The target was a core-binding (CB) domain-containing protein from Actinomycetes.

Target sequence: MQLLNLDKITLGMPGAWAGFLRDWDRTLRAGNYPETTRYNYLLAVAQLARYLGDRGPGGEEGTQDPVNVTKPQIEAFQAWMISSRSASTAVNKHKAMQQFFKWLAVDEGEIDRSPMEHVKQPRTSQKL

Starting antibody Fv, with each chain numbered sequentially: VH: QVQLQESGPGLVKPSQTLSLTCSFSGFSIGTPGTLDGWIRQPSGKGLEWLAYILWSDYKNYNPSLKSRLTISKDTSKNQVSLKITSVTAADTAVYFCARITNPDSVYWGQGTLVTVSS VL: DIQMTQSTSSLSASVGDRVTITCRASQRISYYLAWYQQKPGKAVKLLIYYASNLASGVPSRFSGSGSGTDYTLTISSLQQEDFATYFCQQSWLRPRTFGQGTKLEIK

Modelled complex:
């Protein structure tokens, strides 16, 4: 029916992740972002949250709260996305993550610096 | 009209593996946007989440028990299963399966008692 | 793990009473709290989600409130069918954890 269902996107997620995604959607609505853009952004960051929860022993610090996400964790997710899907998919996730952590650092002040600051965008055409 | 029914061994000896199955009717476990999981209630204690699995096959385990837990699903049988290895008397509990489709749609089974005794 | 404490394990009340059950989290959980009702021989039922939202099909005599670490479930006028055990559950951090339960008994 509607494309964006935030309860479905955040299902099973720690409230710390879900809460920031909900606040981010509110910010994106206030900035008049289209539903398709908000959906793709929220879904991409939700996939990062799930990847971190599934990949860490004992629910590693940083996997339960976005303020603890690190550059190596983002790079591991990107590499996993490239190997399991495509570089093009990983580029779309990179863009969404860049916007989310910029918002978390600049607009919300919850972290001092974005963990995306030195994460390179995936290359999409390694062969001709 | 979602119905959940737990099935378990009733009695398990220490050090063995406890296997539990939740059978669903009125709903397919492959339906997008669903979470299915296991909760237990040890005698004289509160409720404890053990693990859950999403329709997309994402899994989450209680960290204190993660090394002993395996959750899986079989969409062709419409079942979710939990295994707990190396059981002790501390694993004696009523085991419930549960389904969440959104914050206000939560369904629990009636529970099945599992006793760990030599 | 976030510990959830229900300081009262058993509470006696009469039909018509106003009953309040409390739940305290070991750290701030920012409204990510649910209340459940457990009756013998019956499936566990969701009453309240997100601290104050009434679940579908739950009578309006049930309400939830609270913030930060302190949350309450209120039954404004107790009915015969409300004698049960009540649990809170947080979903702020994994694992999701429950309070020990408060058994509401008929006086």
């Amino acid at each position: 029916m509607q494309l964006l269902n935030l309860d479905k996107i955040t299902l099973g997620m720690p409230g710390a992740w879900a809460g920031f995604l909900r606040d981010w959607d509110r910010t994106l609505r206030a900035g008049n972002y289209p539903e398709t853009t908000r959906y793709n952004y929220l879904l991409a960051v939700a996939q990062l949250a799930r990847y971190l929860g599934d990949r860490g022993p004992g629910g590693e610090e940083g996997t339960q709260d976005p303020v603890n996400v690190t550059k190596p964790q983002i790079e591991a997710f990107q590499a996993w996305m490239i190997s399991s899907r495509s570089a093009s998919t990983a580029v779309n996730k990179h863009k969404a993550m860049q916007q989310f952590f910029k918002w978390l650092a600049v607009d919300e002040g919850e972290i001092d610096r974005s963990p995306m600051e030195h994460v390179k965008q995936p290359r999409t055409s390694q062969k001709l | 009209q979602v119905q959940l029914q737990e099935s378990g061994p009733g009695l398990v000896k220490p050090s063995q593996t406890l296997s539990l199955t939740c059978s669903f009717s009125g709903f397919s476990i492959g339906t997008p946007g669903t979470l299915d999981g296991w909760i237990r209630q040890p005698s004289g204690k509160g409720l404890e989440w053990l693990a859950y699995i999403l329709w997309s096959d994402y899994k989450n385990y209680n960290p204190s028990l993660k090394s002993r837990l395996t959750i899986s699903k079989d969409t062709s049988k419409n079942q979710v299963s939990l295994k707990i290895t190396s059981v002790t008397a501390a694993d004696t509990a009523v085991y419930f399966c549960a389904r969440i489709t959104n914050p206000d749609s939560v369904y629990w089974g009636q529970g099945t008692l599992v006793t760990v005794s030599s | 793990d976030i510990q959830m404490t229900q300081s009262t394990s058993s509470l006696s009340a009469s039909v018509g009473d106003r009953v309040t059950i409390t739940c305290r989290a070991s750290q701030r959980i920012s409204y990510y709290l649910a209340w459940y009702q457990q009756k013998p021989g019956k499936a566990v039922k969701l009453l309240i989600y997100y601290a104050s939202n009434l679940a579908s099909g739950v009578p309006s005599r049930f309400s939830g409130s609270g913030s930060g670490t302190d949350y309450t479930l209120t039954i404004s006028s107790l009915q015969q069918e409300d004698f049960a055990t009540y649990f809170c559950q947080q979903s702020w951090l994994r694992p999701r954890t429950f309070g020990q339960g408060t058994k509401l008994e008929i006086k």

Every structure and outcome here is a computed prediction of the interface, and none was measured at the bench.

## Step 1: light Y32T, light L93I

With light Y32T and light L93I, predicted binding was weaker than for the starting design, which remained the incumbent. Light Y32, in CDR-L1, had laid its ring against target G15 and A18 and hydrogen-bonded to the backbone of target G19. Light L93, in CDR-L3, had rested against target Q64.

The variant could not be placed reliably, so its contacts were unknown. A helix face of glycine and alanine offers a flat surface that suits an aromatic ring, and threonine was probably too short to cover it. The branching of isoleucine near the backbone may also have disturbed CDR-L3.

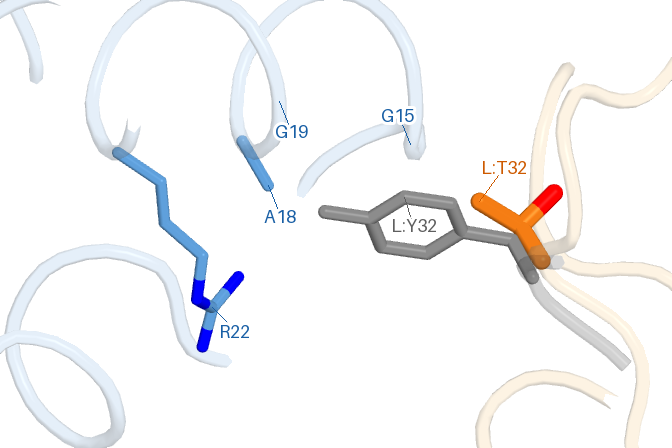
Light Y32T, with the old side chain in gray, the new one in orange, and target G15, A18, G19 and R22 in blue. These views use one predicted model apiece and draw its polar contacts as dashes; the text counts only contacts that most of the models share.

## Step 2: heavy Y58F, heavy P103L

Predicted affinity fell with heavy Y58F and heavy P103L, and neither swap was kept. In CDR-H2, phenylalanine at heavy 58 lay against target R50 and D54 just as tyrosine had. In CDR-H3, heavy P103 had sat snugly against target D7, whereas leucine only grazed target D7 and R22. Heavy Y52 also lost its packing against target G12.

Proline restricts the backbone, so replacing it may have loosened the loop, although a cost from the missing tyrosine hydroxyl could not be excluded.

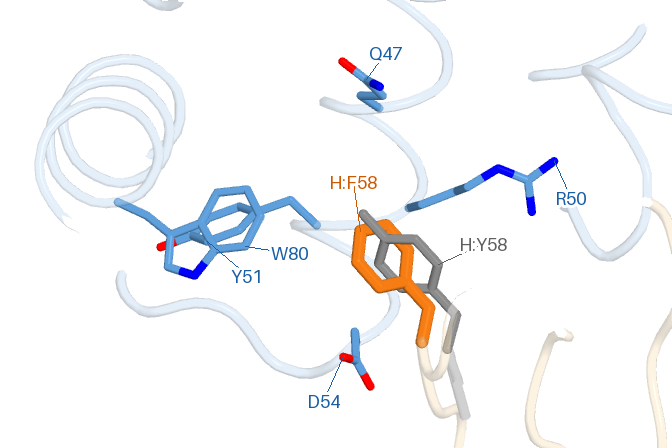
Heavy Y58F, shown with target Q47, R50, Y51, D54 and W80.

## Step 3: heavy G33P, heavy T34I

The CDR-H1 swaps heavy G33P and heavy T34I left predicted binding about the same. Proline at heavy 33 settled against target K8 and L11, which glycine had hardly reached. Isoleucine at heavy 34 stayed at the fringe of target L11, as threonine had, and light Y50 gained a hydrogen bond to target D7. The added contacts brought no evident benefit, and the starting design stayed the incumbent.

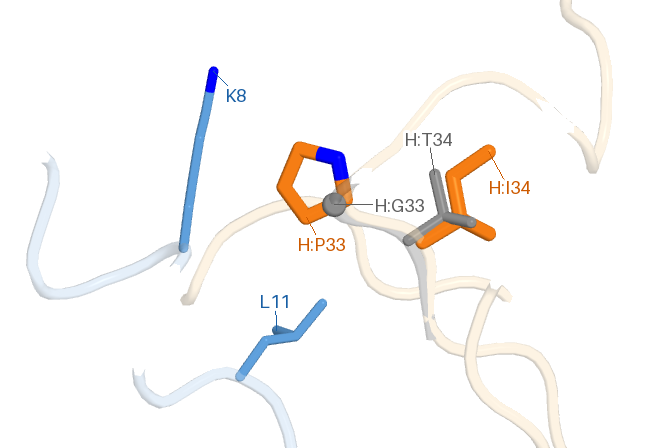
Heavy G33P and heavy T34I beside target K8 and L11.

## Step 4: heavy L35F, light L93I

The variant carrying heavy L35F and light L93I was expected to be a much weaker binder and was set aside. Heavy L35, in CDR-H1, had made a hydrophobic contact with target L11, while light L93 had leaned on target Q64. No dependable arrangement of the new complex emerged.

A rigid phenyl ring may have been too bulky where two leucines had fitted together. However, light L93I had now appeared in two unfavorable pairs and could have contributed to both.

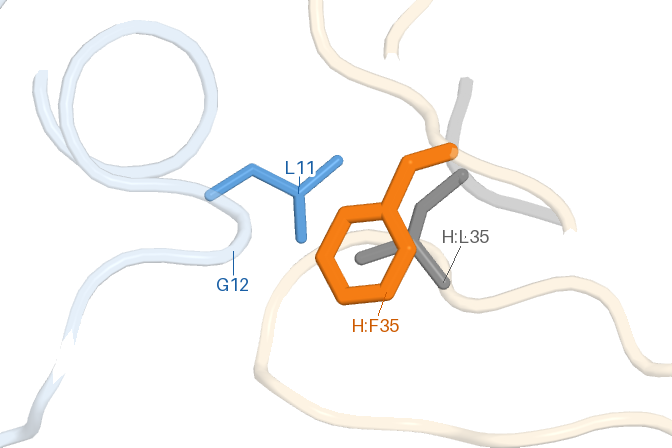
Heavy L35F, shown with target L11 and G12.

## Step 5: heavy L54Q, heavy K59R

Heavy L54Q and heavy K59R, both in CDR-H2, made predicted affinity fall sharply, so the incumbent held. The original residues had been marginal at the interface: heavy L54 brushed target L11 and R50, and heavy K59 brushed target D54. The variant's position on the target was too uncertain to interpret.

Such light contacts did not explain so large a loss. One possibility was that heavy L54 supported the loop or the nonpolar surface facing target L11, a role that polar glutamine would fill poorly.

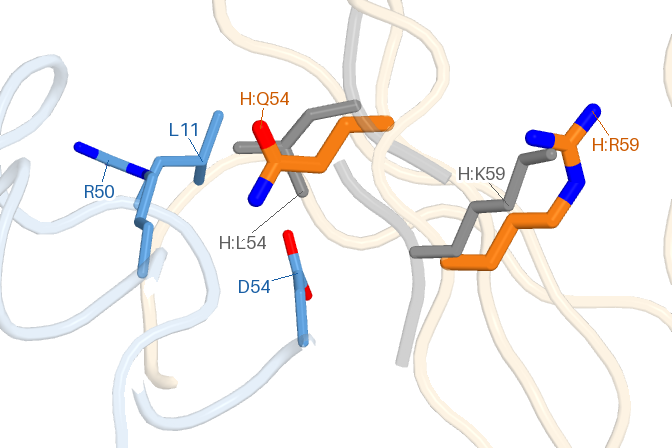
Heavy L54Q and heavy K59R, with target L11, R50 and D54.

## Step 6: heavy S56D, light Y32F

Predicted binding was much stronger with heavy S56D and light Y32F, and this variant became the incumbent. Serine at heavy 56, in CDR-H2, had made no consistent contact, but aspartate formed a salt bridge with target R50. At light 32, phenylalanine gave up the hydrogen bond to the backbone of target G19 and lay across target G15, A18 and G19. Heavy L54 also closed in on target L11.

The new charge pair was a plausible source of the gain, and a nonpolar ring appeared sufficient for the flat helix face. Because the swaps came together, their shares could not be separated.

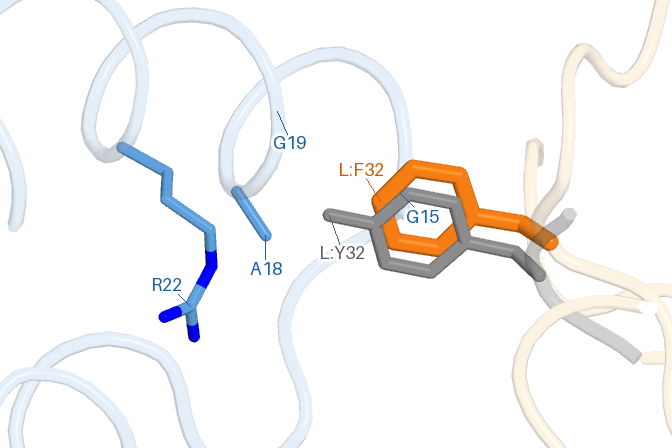
Light Y32F beside target G15, A18, G19 and R22.

## Step 7: heavy Y58W, light F32T

Against the new incumbent, heavy Y58W with light F32T gave weaker predicted binding, and both were dropped. Heavy Y58 had rested against target R50 and D54. Tryptophan kept the contact with target R50, reached target G12 and hydrogen-bonded to target D54. Threonine at light 32, by contrast, only skimmed target G15, where phenylalanine had covered target G15, A18 and G19.

The lost coverage seemed the likelier cause, in keeping with step 1, where threonine at this position also accompanied a decline.

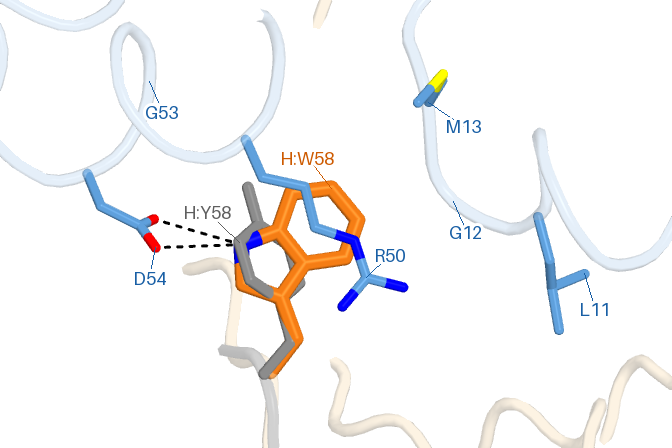
Heavy Y58W, shown with target L11, G12, M13, R50, G53 and D54.

## Step 8: heavy Y52R, light S91T

Predicted affinity fell steeply with heavy Y52R and light S91T, leaving the incumbent in place. Both original residues had engaged the target's backbone. Heavy Y52, in CDR-H2, had pressed against target G12 and hydrogen-bonded to it, while light S91, in CDR-L3, had shared a backbone-to-backbone hydrogen bond with target G15. The variant gave no trustworthy bound structure.

Flexible, charged arginine was probably a poor substitute for a ring lying on glycine, and it might have been repelled by target R50. An effect of threonine on the shape of CDR-L3 also remained possible.

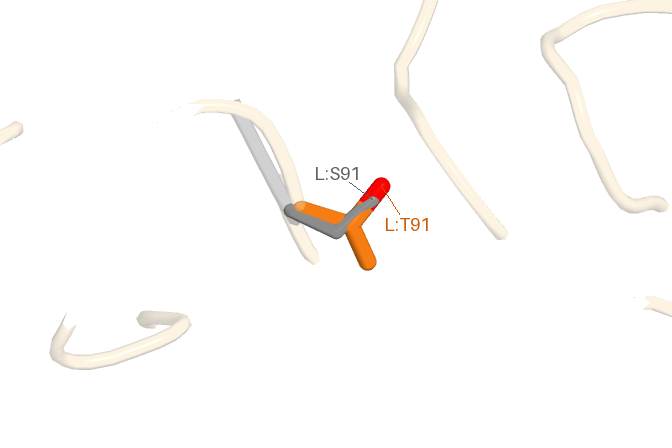
Light S91T, with no target residue near enough to be drawn.

## Step 9: heavy D36V, heavy N102G

With heavy D36V and heavy N102G, predicted affinity rose, and both swaps joined the incumbent. Neither aspartate nor valine at heavy 36, in CDR-H1, made a lasting contact with the target. In CDR-H3, heavy N102 had lightly touched target D7, and glycine lightly touched target D7 and L11. Elsewhere, heavy P32 came to rest against target K8, while heavy D104 ended up near target D7, a potentially unfavorable meeting of negative charges.

The contacts of the swapped residues did not account for the gain. Valine may have improved packing within the antibody, or glycine may have let CDR-H3 settle differently.

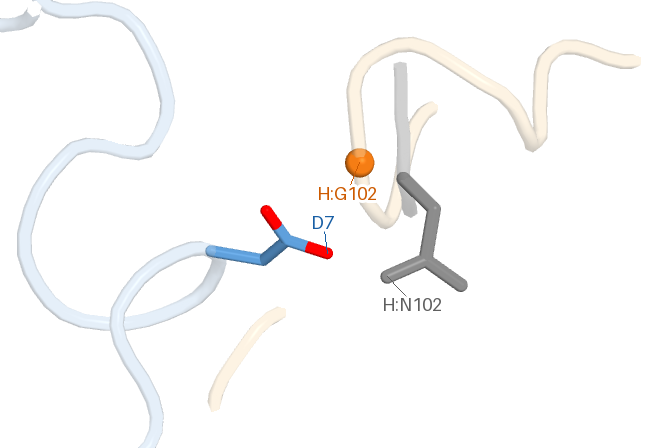
Heavy N102G beside target D7.

## Step 10: heavy K59R, heavy N60Y

Heavy K59R and heavy N60Y made no appreciable difference to predicted binding and were not carried forward. Both original CDR-H2 residues had just reached target D54, and neither replacement kept a steady contact, so those glancing touches appeared dispensable.

The tolerance of heavy K59R here pointed toward heavy L54Q as the trouble in step 5, although the background and partner swap differed.

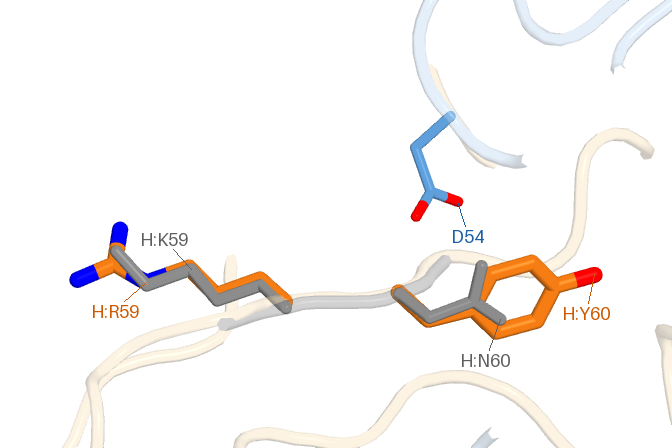
Heavy N60Y and heavy K59R, shown with target D54.

## Step 11: heavy T34F, light R94G

Combining heavy T34F with light R94G produced what was expected to be a far weaker binder, and the incumbent stood. Phenylalanine at heavy 34 only grazed target L11, like the threonine before it. Light R94, in CDR-L3, had lain against target P14 and hydrogen-bonded through its own backbone to target Q64. Glycine retained just a faint contact with target Q64.

Heavy P32 also lost its packing against target K8. A new hydrogen bond from heavy Y58 to the backbone of target R50, and a contact between light L93 and target D65, did not compensate. Glycine probably both uncovered target P14 and made CDR-L3 too flexible to hold its backbone bond.

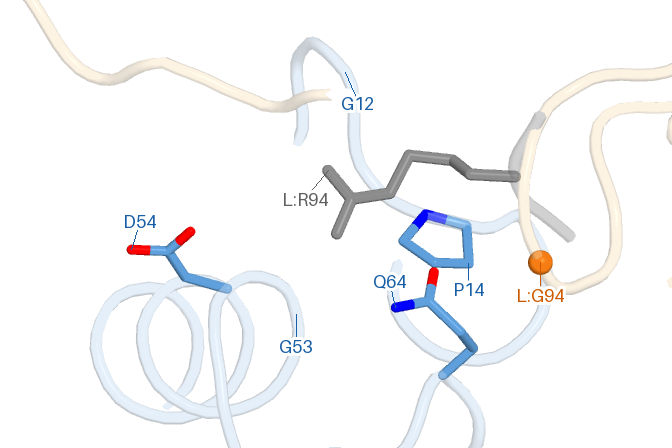
Light R94G, with target G12, P14, G53, D54 and Q64.

## Step 12: heavy D56Q, light S91L

Predicted binding was weaker after heavy D56Q and light S91L, so neither was retained. Neutral glutamine at heavy 56 reduced the salt bridge with target R50 to a passing contact. Leucine at light 91 preserved the backbone hydrogen bond with target G15. Light Y50 gained a hydrogen bond to target R22, and heavy P32 again lost its packing against target K8.

Taken with step 6, this suggested that negative charge mattered at heavy 56 and that polarity alone was not enough, though the bulk of leucine could have added a cost.

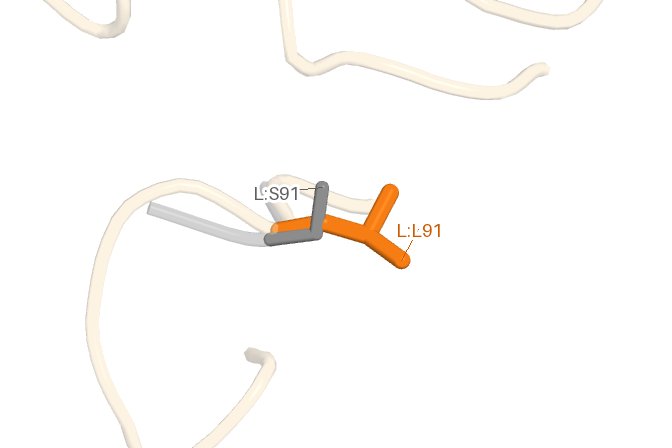
Light S91L, with no target residue close enough to appear.

## Step 13: light W92Y, light R94Y

Predicted affinity held roughly level with the CDR-L3 swaps light W92Y and light R94Y, and the incumbent was unchanged. Tyrosine at light 92 reproduced tryptophan's packing and backbone hydrogen bonds with target G15 and A16. Tyrosine at light 94 kept the contact with target P14 and the backbone bond to target Q64. It also spread over target G12, M13 and Q64 and hydrogen-bonded to the backbone of target G12.

The broader footprint brought no net gain, but it suggested that light 94 did not require a positive charge.

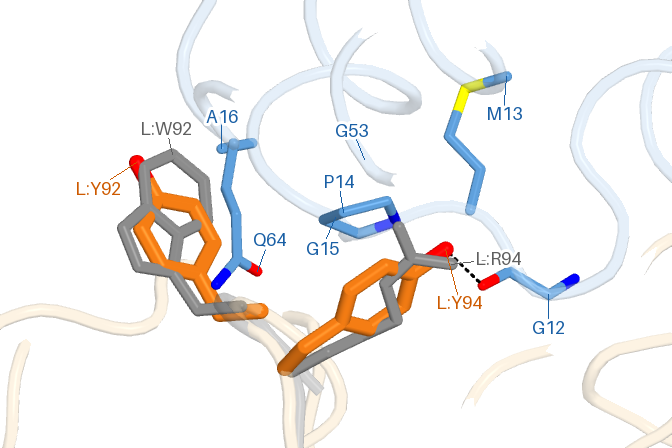
Light R94Y and light W92Y beside target G12, M13, P14, G15, A16 and Q64.

## Step 14: light F32W, light R94L

The variant with light F32W and light R94L was expected to bind about as well as the incumbent, which it did not replace. Light F32 by then covered target G15 and G19, and tryptophan extended this to target A18. Leucine at light 94 maintained the contact with target P14 and the backbone bond to target Q64, and also nestled against that glutamine. Light Y50 gained a hydrogen bond to target R22.

A larger ring thus seemed acceptable at light 32. At light 94, arginine, tyrosine and leucine all offered a carbon-rich surface for target P14, which glycine lacked.

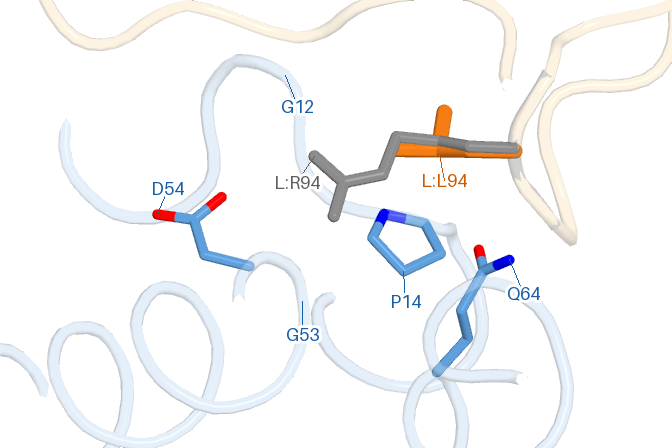
Light R94L, shown with target G12, P14, G53, D54 and Q64.

## Final design and what the predictions favored

The best design overall was the incumbent from step 9, carrying heavy D36V, heavy S56D, heavy N102G and light Y32F. Its predicted binding was much stronger than that of the starting design, and its interface was modelled with confidence.

Final sequence: VH: QVQLQESGPGLVKPSQTLSLTCSFSGFSIGTPGTLVGWIRQPSGKGLEWLAYILWDDYKNYNPSLKSRLTISKDTSKNQVSLKITSVTAADTAVYFCARITGPDSVYWGQGTLVTVSS VL: DIQMTQSTSSLSASVGDRVTITCRASQRISYFLAWYQQKPGKAVKLLIYYASNLASGVPSRFSGSGSGTDYTLTISSLQQEDFATYFCQQSWLRPRTFGQGTKLEIK

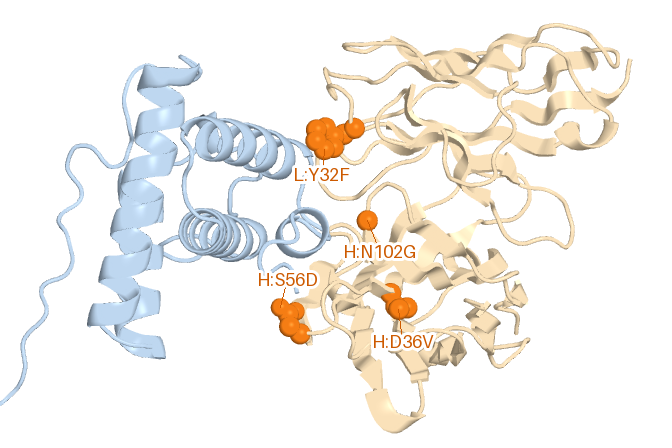
The whole final complex, with the target in pale blue, the binder in pale orange, and side chains that differ from the start as orange spheres.

The predictions favored a binder that covered the target's glycine-rich stretch from L11 to G19 and hydrogen-bonded to its exposed backbone. On the light chain, that meant an aromatic ring at light 32, tryptophan or tyrosine at light 92, and a substantial side chain at light 94 against target P14. The backbone of light 91, 92 and 94 supplied hydrogen bonds to target G15, A16 and Q64, while light Y50 and light L93 rested against target R22 and Q64, respectively.

On the heavy chain, the favored arrangement placed leucine at heavy 35 against target L11, tyrosine at heavy 52 against target G12, aspartate at heavy 56 opposite target R50, and tyrosine at heavy 58 across target R50 and D54. Heavy P32 and heavy W55 added packing around target K8. Valine at heavy 36 and glycine at heavy 102 were favored as a pair, probably indirectly.

Since swaps always came in pairs, advice on single positions remained an inference. The predictions argued most clearly against threonine at light 32, glycine at light 94 and loss of the charge at heavy 56. They also gave reason to avoid heavy L35F, heavy Y52R, heavy L54Q, heavy P103L and light L93I, and they did not reward extra contacts alone.